User: A lone tryptophan, near the end of the target chain, marks a mostly helical site on this DUF2624 domain-containing protein from Amphibacillus. The binder is an 84-residue miniprotein with an N-terminal loop and three helices.

Target: MNPFLKNIVRKKLTEVTPNELIIQARNYNVELTQVQAVQIVKILSRKDLDPFKKTDLASLLKQLEQITDQTTVKKAKIILNQFIKQYNVADWFY

Starting binder: LFLFRSREEREGFREIFRIVERMDRMIRRLERNRERLTEEQREELERMFRRIREILMAVLGPEYGEEFERFRREYERIIRRLAQ

In silico complex, binder last:
């Protein structure tokens, strides 16, 4: 219903740099290599995928697992769930 | 949240989100109850728009201005309808 907030989040995802990703991941006890961070930024910047479309999100998470490991994906899911709960945005996902 | 570089960006987005939710709740209630928008409510909405713009420009950047203007236009149509 409110595309303004969704578009801010989408735009922010495409703007993440590898260094920002490495720094932010450390707050969650995830150590990313430079190569991993570059690869993750590439999948986050894809314009053909919508992170709020459930099948696209599943694809992004699977690619994240391939780049990193299962533990990192588990932490990413926790972060995603915290976002959904904190902002009550389960209905953003279709 | 994870996507935002600084505490200021995270706090700014959180405040924007809270303001938008308040605006949406007010609008939905007025529409559901077929109530007209009072002058006091109109002034409150204008203050909320100004606050959102301030936060966007200060902590997220001017590149978000086009998104804000689309948002403002959508709500202004609704506000105009409810004020009549």
């Amino acid at each position: 219903m409110n595309p303004f907030l969704k578009n801010i989040v989408r735009k922010k995802l495409t703007e993440v740099t590898p260094n920002e990703l490495i720094i932010q991941a450390r707050n969650y006890n995830v150590e990313l290599t430079q190569v991993q961070a570059v690869q993750i930024v590439k999948i986050l910047s894809r314009k053909d995928l919508d992170p709020f479309k459930k099948t696209d999100l599943a694809s992004l998470l699977k690619q994240l697992e391939q780049i990193t490991d299962q533990t990192t994906v588990k932490k990413a899911k926790i972060i995603l769930n915290q976002f959904i709960k904190q902002y009550n945005v389960a209905d953003w996902f279709y | 949240l994870f996507l935002f570089r600084s505490r200021e960006e995270r706090e700014g987005f959180r405040e924007i989100f809270r303001i938008v939710e308040r605006m949406d709740r007010m609008i939905r209630r007025l529409e559901r109850n077929r109530e007209r928008l009072t002058e006091e409510q109109r002034e409150e909405l204008e203050r909320m728009f100004r606050r959102i713009r301030e936060i966007l420009m200060a902590v997220l950047g001017p590149e978000y201005g086009e998104e804000f203007e689309r948002f403002r236009r959508e709500y202004e149509r609704i506000i105009r309808r409810l004020a009549q």

How do they fit together?

Model: The binder's loop lies against the target's Lys12, Leu13 and Leu21. Its first helix faces Leu5, Tyr87 and that tryptophan, Trp92, while its other helices gather around the target's Phe4. Every structure and binding effect here is a computed prediction, not a measurement. Each mutant is compared with the parent sequence, the best design so far.

User: Quick question: do F4Q, F17W and Y75H make the binder bind better?

Model: No, it is predicted to bind worse. In the binder's loop, Gln4 loses the hold phenylalanine has on target Lys12. Trp17, in the first helix, keeps the old hydrophobic contacts and adds target Phe83, while His75, like the tyrosine, only grazes target Asn2. The lost lysine contact may matter, but no swap is isolated.

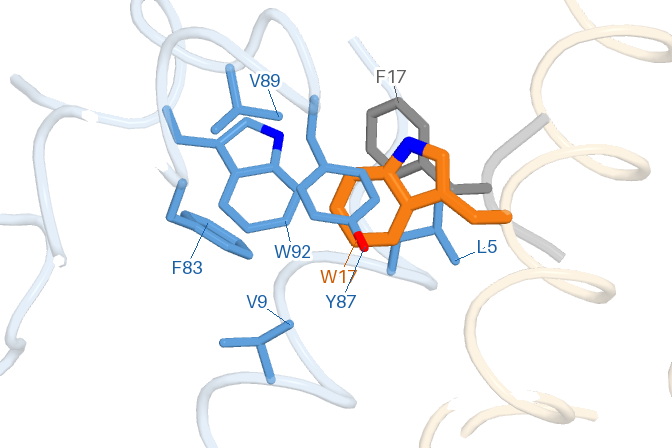
F17W near target Leu5, Tyr87 and Trp92, with the old side chain gray, the new one orange and target residues blue. Dashes in these pictures mark polar contacts in a single prediction; a bond that most other predictions lack is treated as absent in the text.

User: How would binding shift if the binder took on R10Q?

Model: It would probably not shift. Arg10, in the first helix, only brushes target Gln24 and Tyr87, and glutamine still brushes Tyr87. There seems little to lose here.

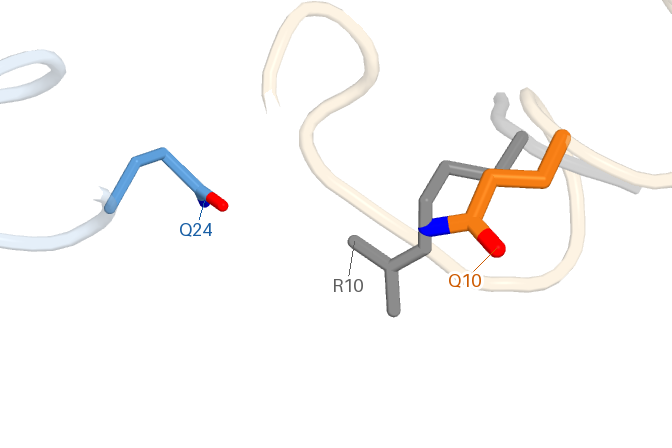
R10Q beside target Gln24.

User: What's the verdict on F2R, F4Y and V20Y?

Model: Unfavourable, with far weaker predicted binding and no reliable pose. In the parent, binder Phe2 nestles among target Leu21, Tyr28 and Ile79, binder Phe4 meets Lys12, and Val20 touches target Phe4 and Leu5. Adding charge or bulk at these nonpolar contacts could each do harm.

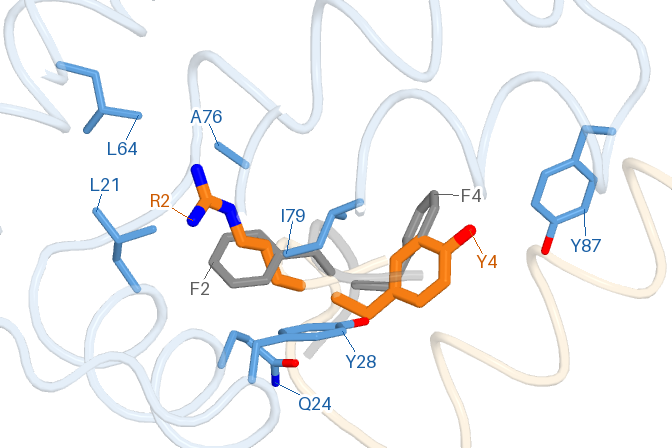
F2R and F4Y, with target Leu21, Gln24, Tyr28, Ile79 and Tyr87.

User: Does R14K make this a better binder?

Model: No, it's predicted to be no different. Lysine rests against target Tyr87 from the first helix just as arginine does, so either long side chain appears to serve.

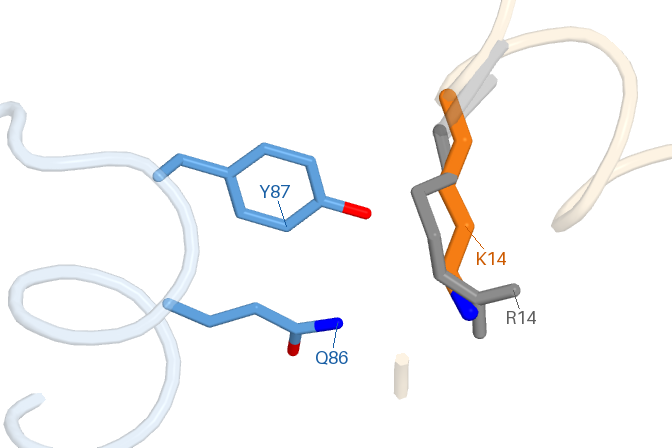
R14K beside target Gln86 and Tyr87.

User: Does E9Y make it bind better?

Model: No, predicted binding goes down. Glu9, early in the first helix, forms a salt bridge with target Lys12. Tyrosine still touches the lysine but cannot pair with its charge, which likely explains the drop. Binder Phe2 also slips away from target Leu21, Gln24 and Tyr28.

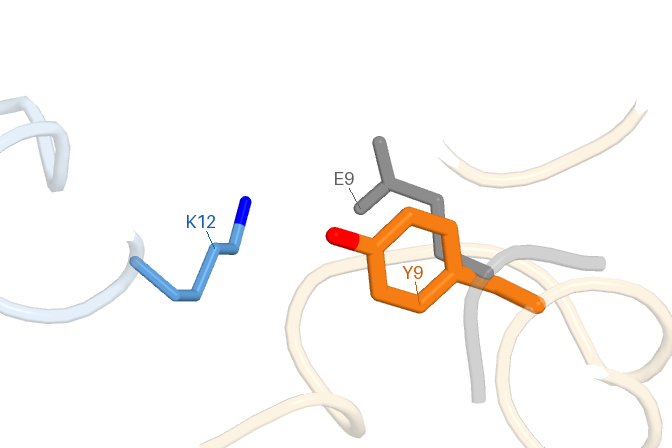
E9Y beside target Lys12.

User: How would binding shift with L3F, E21L and Y64F?

Model: It would probably stay put. In the binder's loop, Phe3 keeps leucine's contacts with target Lys12 and Leu13 and adds Val9. Binder position 21 loses a faint touch on target Tyr87. In the third helix, Phe64 gains target Lys12 but lacks the hydroxyl that hydrogen-bonds to Glu15. Gains and losses may cancel.

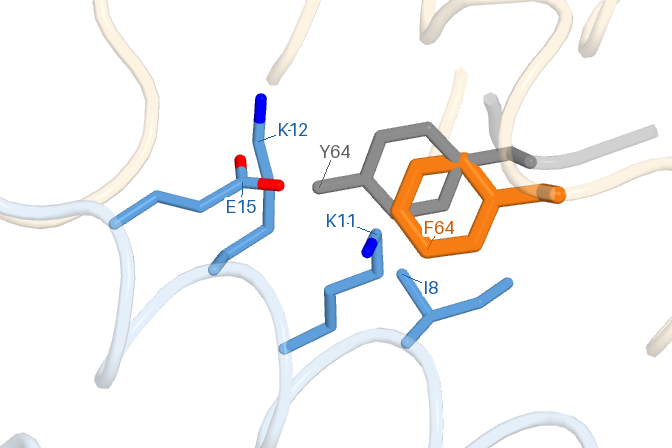
Y64F among target Ile8, Lys11, Lys12 and Glu15.

User: What's the verdict on F2L, R5M and D24P?

Model: Unfavourable: binding is predicted to fall sharply, and the complex has no dependable pose. The swaps remove the binder's Phe2 ring, Arg5's salt bridge to target Glu20, and Asp24's hydrogen bond to target Asn2. Proline may also disrupt the first helix, so the cause stays open.

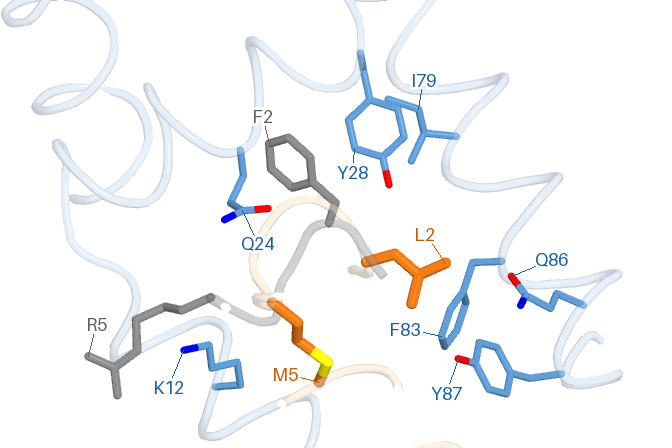
F2L and R5M, with target Lys12, Gln24, Tyr28 and Phe83.

User: Do F13Y, F17L and F71H make this a better binder?

Model: No, a worse one, by prediction. In the first helix, Tyr13 gains a hydrogen bond to the backbone of target Leu5 but loses Val9, and Leu17 loses target Val89. His71, in the third helix, keeps target Phe4 and adds Pro3. Polar groups may suit this greasy surface poorly, though the swaps can't be separated.

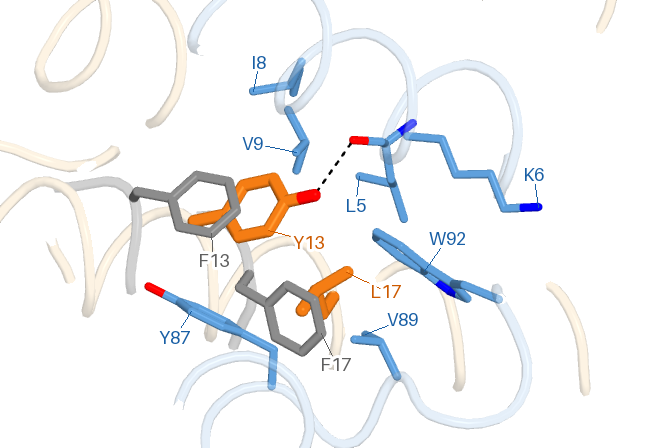
F13Y and F17L near target Leu5, Ile8, Val9, Tyr87 and Trp92.

User: Does L3P make it bind better?

Model: Yes, predicted binding goes up, and this mutant becomes the parent sequence. Proline keeps leucine's contacts with target Lys12 and Leu13, but its neighbours adjust. Binder Phe2 trades target Gln24, Tyr28 and Ile79 for Leu13 and Val16, and binder Phe13 gains Leu5. Proline restricts the backbone, so it may hold the loop in a shape that fits.

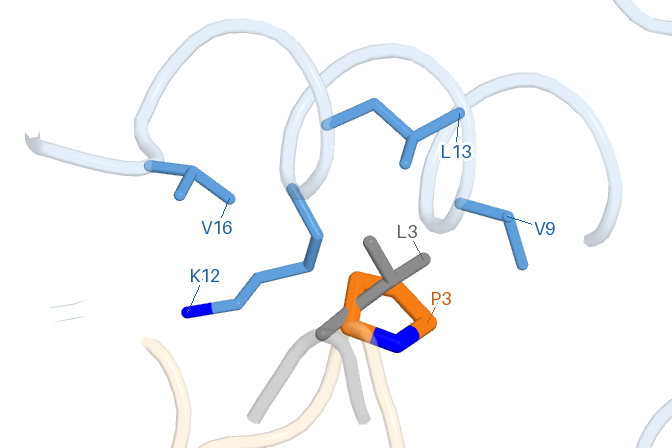
L3P among target Val9, Lys12, Leu13 and Val16.

User: How would binding shift with R5K, R14M and E74D?

Model: It would likely hold steady. The loop's Lys5 preserves the salt bridge to target Glu20. Met14 sits more snugly against target Gln86 and Tyr87, while binder Leu1 loses Phe83. Neither acid at binder position 74 makes lasting contact. The parent sequence keeps only L3P.

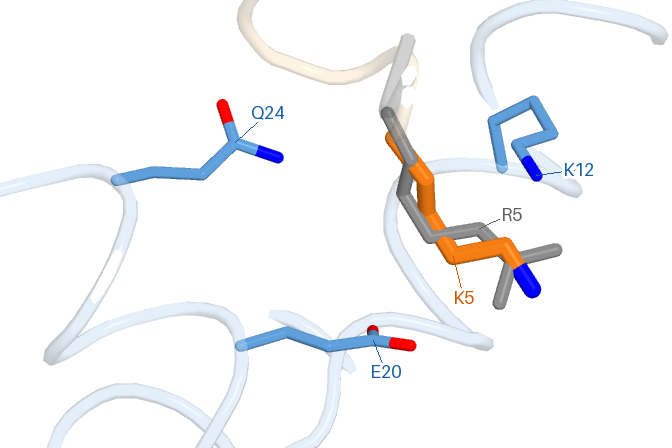
R5K with target Lys12, Glu20 and Gln24.

User: What's the verdict on R5Y, E63I and F71R?

Model: Unfavourable, with much weaker binding expected and no trustworthy pose. Binder position 5 loses the charge that pairs with target Glu20. In the third helix, isoleucine replaces a glutamate lying against target Lys11, and arginine replaces a ring touching target Phe4. Any of these could contribute.

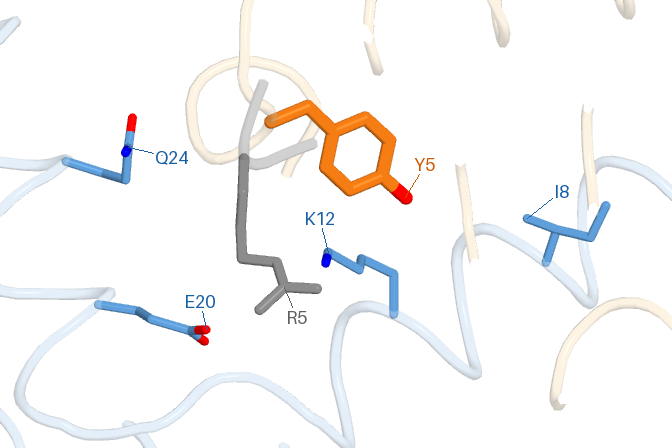
R5Y with target Ile8, Lys12, Glu20 and Gln24.

User: Does F17Y make this a better binder?

Model: No, the prediction is about the same. Tyrosine keeps target Leu5, gives up Val89, and hydrogen-bonds to the backbone of Tyr87 and Asn88. It looks like an even trade of nonpolar for polar contact.

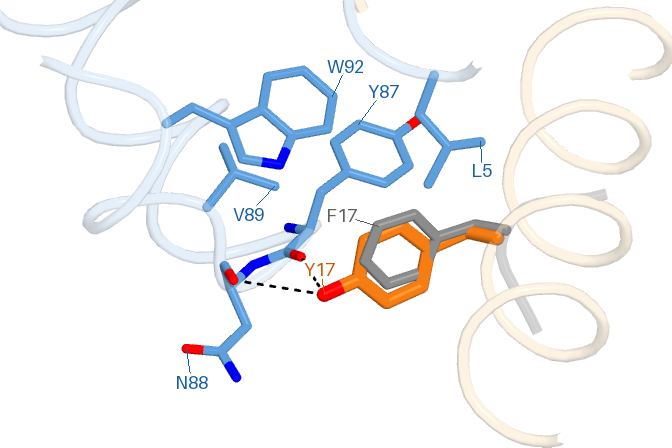
F17Y near target Leu5, Tyr87, Asn88 and Val89.

User: Do F4L, E9D and Y75F make it bind better?

Model: No, it is predicted to bind far worse. Binder Leu4 leaves target Lys12 for Gln24 and Tyr28, and the shorter Asp9 makes no salt bridge. Binder Pro3 loses Lys12 as well, while position 75 stays against target Met1. The loop seems to rearrange as its grip on the lysine goes.

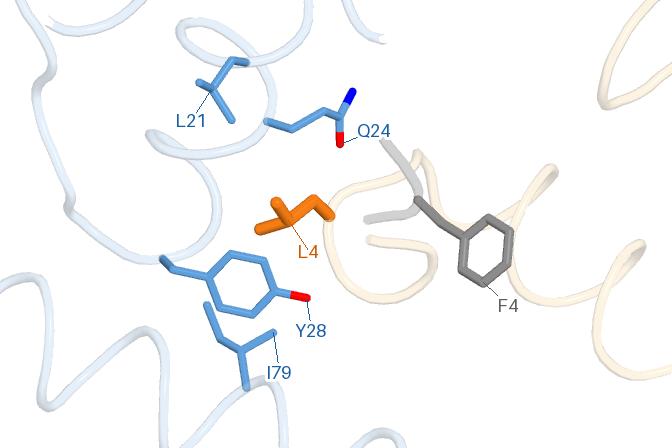
F4L near target Leu21, Gln24 and Tyr28, with the old binder laid onto the new pose.

User: How would binding shift with F4Y alone?

Model: It would likely weaken a great deal. The added hydroxyl is the only change, yet the ring leaves target Lys12 and merely skims Gln24 and Tyr87. Binder Phe2 loses target Val16 and Leu21, and binder Phe13 loses Leu5. Phenylalanine's exact fit at position 4 apparently helps seat the whole loop.

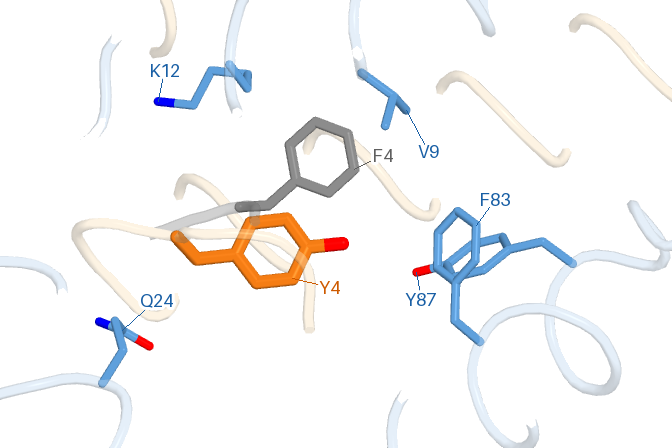
F4Y among target Lys12, Gln24, Phe83 and Tyr87.

User: What's the verdict on E9I, F13H and L60N?

Model: Unfavourable: predicted binding drops steeply, with no convincing pose. The binder gives up Glu9's salt bridge and puts a polar ring where Phe13 meets target Leu5, Ile8, Val9 and Tyr87. Leu60, in the second helix, only grazes the target in the parent, so the other swaps are likelier causes.

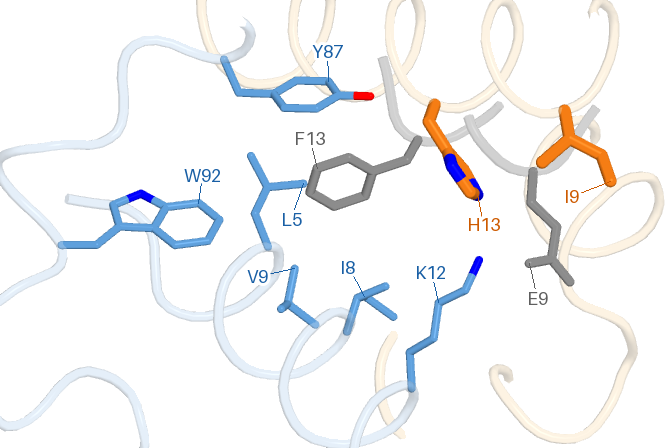
F13H and E9I near target Leu5, Ile8, Lys12 and Tyr87.

User: Do R10M, F13N and V20Y make this a better binder?

Model: No, a far worse one in the prediction, and its placement is uncertain. Binder Arg10 has little contact to lose. Asparagine, however, can hardly replace Phe13's broad hydrophobic face, and tyrosine may crowd the spot where Val20 meets target Phe4 and Leu5.

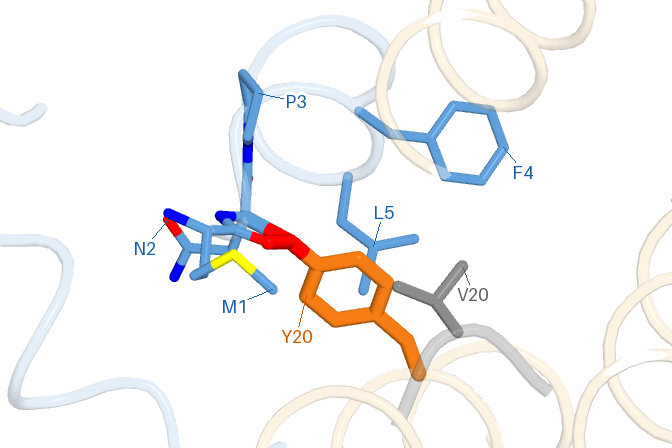
V20Y beside target Met1 through Leu5.

User: Do R5K, F17T and F68Y make it bind better?

Model: Yes, predicted binding rises, and all three swaps join the parent sequence. Lys5 keeps the salt bridge to target Glu20, Thr17 keeps target Leu5 but drops Val89, and Tyr68 in the third helix only brushes target Phe4, as phenylalanine does. Elsewhere, binder Pro3 gains target Phe83, binder Phe4 gains Tyr87, and binder Phe13 reaches Trp92, while Glu67 loses target Asn7. The smaller threonine may let the surfaces settle closer, but no single swap can take the credit.

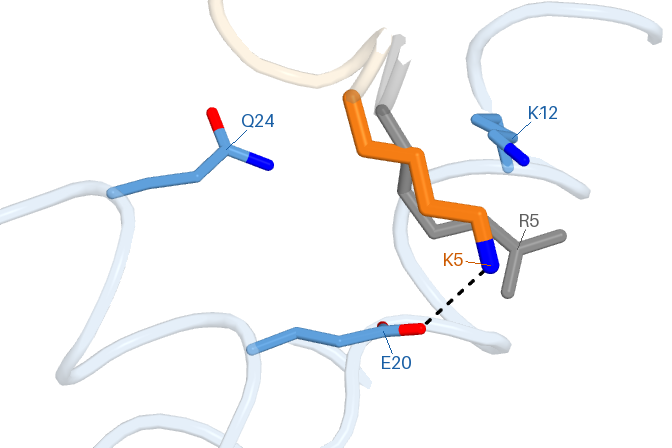
R5K beside target Lys12, Glu20 and Gln24.

User: Which design is best overall?

Model: The one carrying L3P, R5K, F17T and F68Y. It is predicted to bind far better than the start, with a confidently modelled interface.

Final binder: LFPFKSREEREGFREITRIVERMDRMIRRLERNRERLTEEQREELERMFRRIREILMAVLGPEYGEEYERFRREYERIIRRLAQ

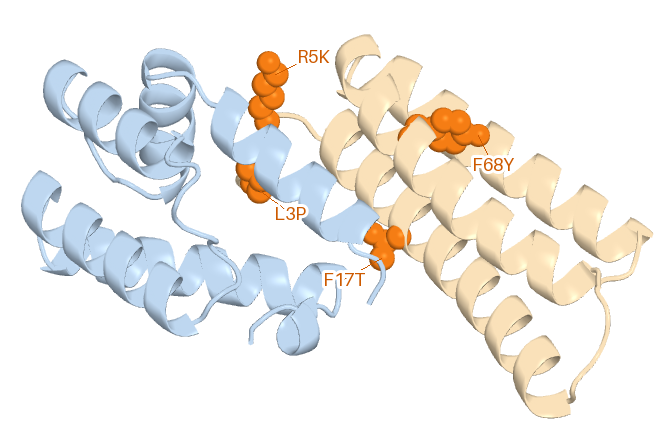
The final complex, with the target pale blue, the binder pale orange and the side chains that differ from the start as orange spheres.

User: So what does this target want from a binder?

Model: The predictions favour surrounding the target's Lys12, with the binder's Pro3 and Phe4 against it and Glu9 pairing with its charge. Single swaps support each of these choices.

Evidence from combined swaps is less direct. It favours binder Phe2 against target Leu13, Val16 and Leu21, lysine or arginine at position 5 for target Glu20, and Phe13 on the hydrophobic patch formed by target Leu5, Ile8, Val9, Tyr87 and Trp92. The binder's compact Val20 and aromatic Phe71 join Ile52 and Leu56 around the target's Phe4. Binder positions 10 and 14 look tolerant, and 17 needs no ring.

The changes to avoid, on these predictions, are replacing binder Phe4, even with tyrosine, and giving up either salt bridge. Polar side chains at binder positions 13 and 71 and bulk at 20 also look risky, though they appear only alongside other swaps.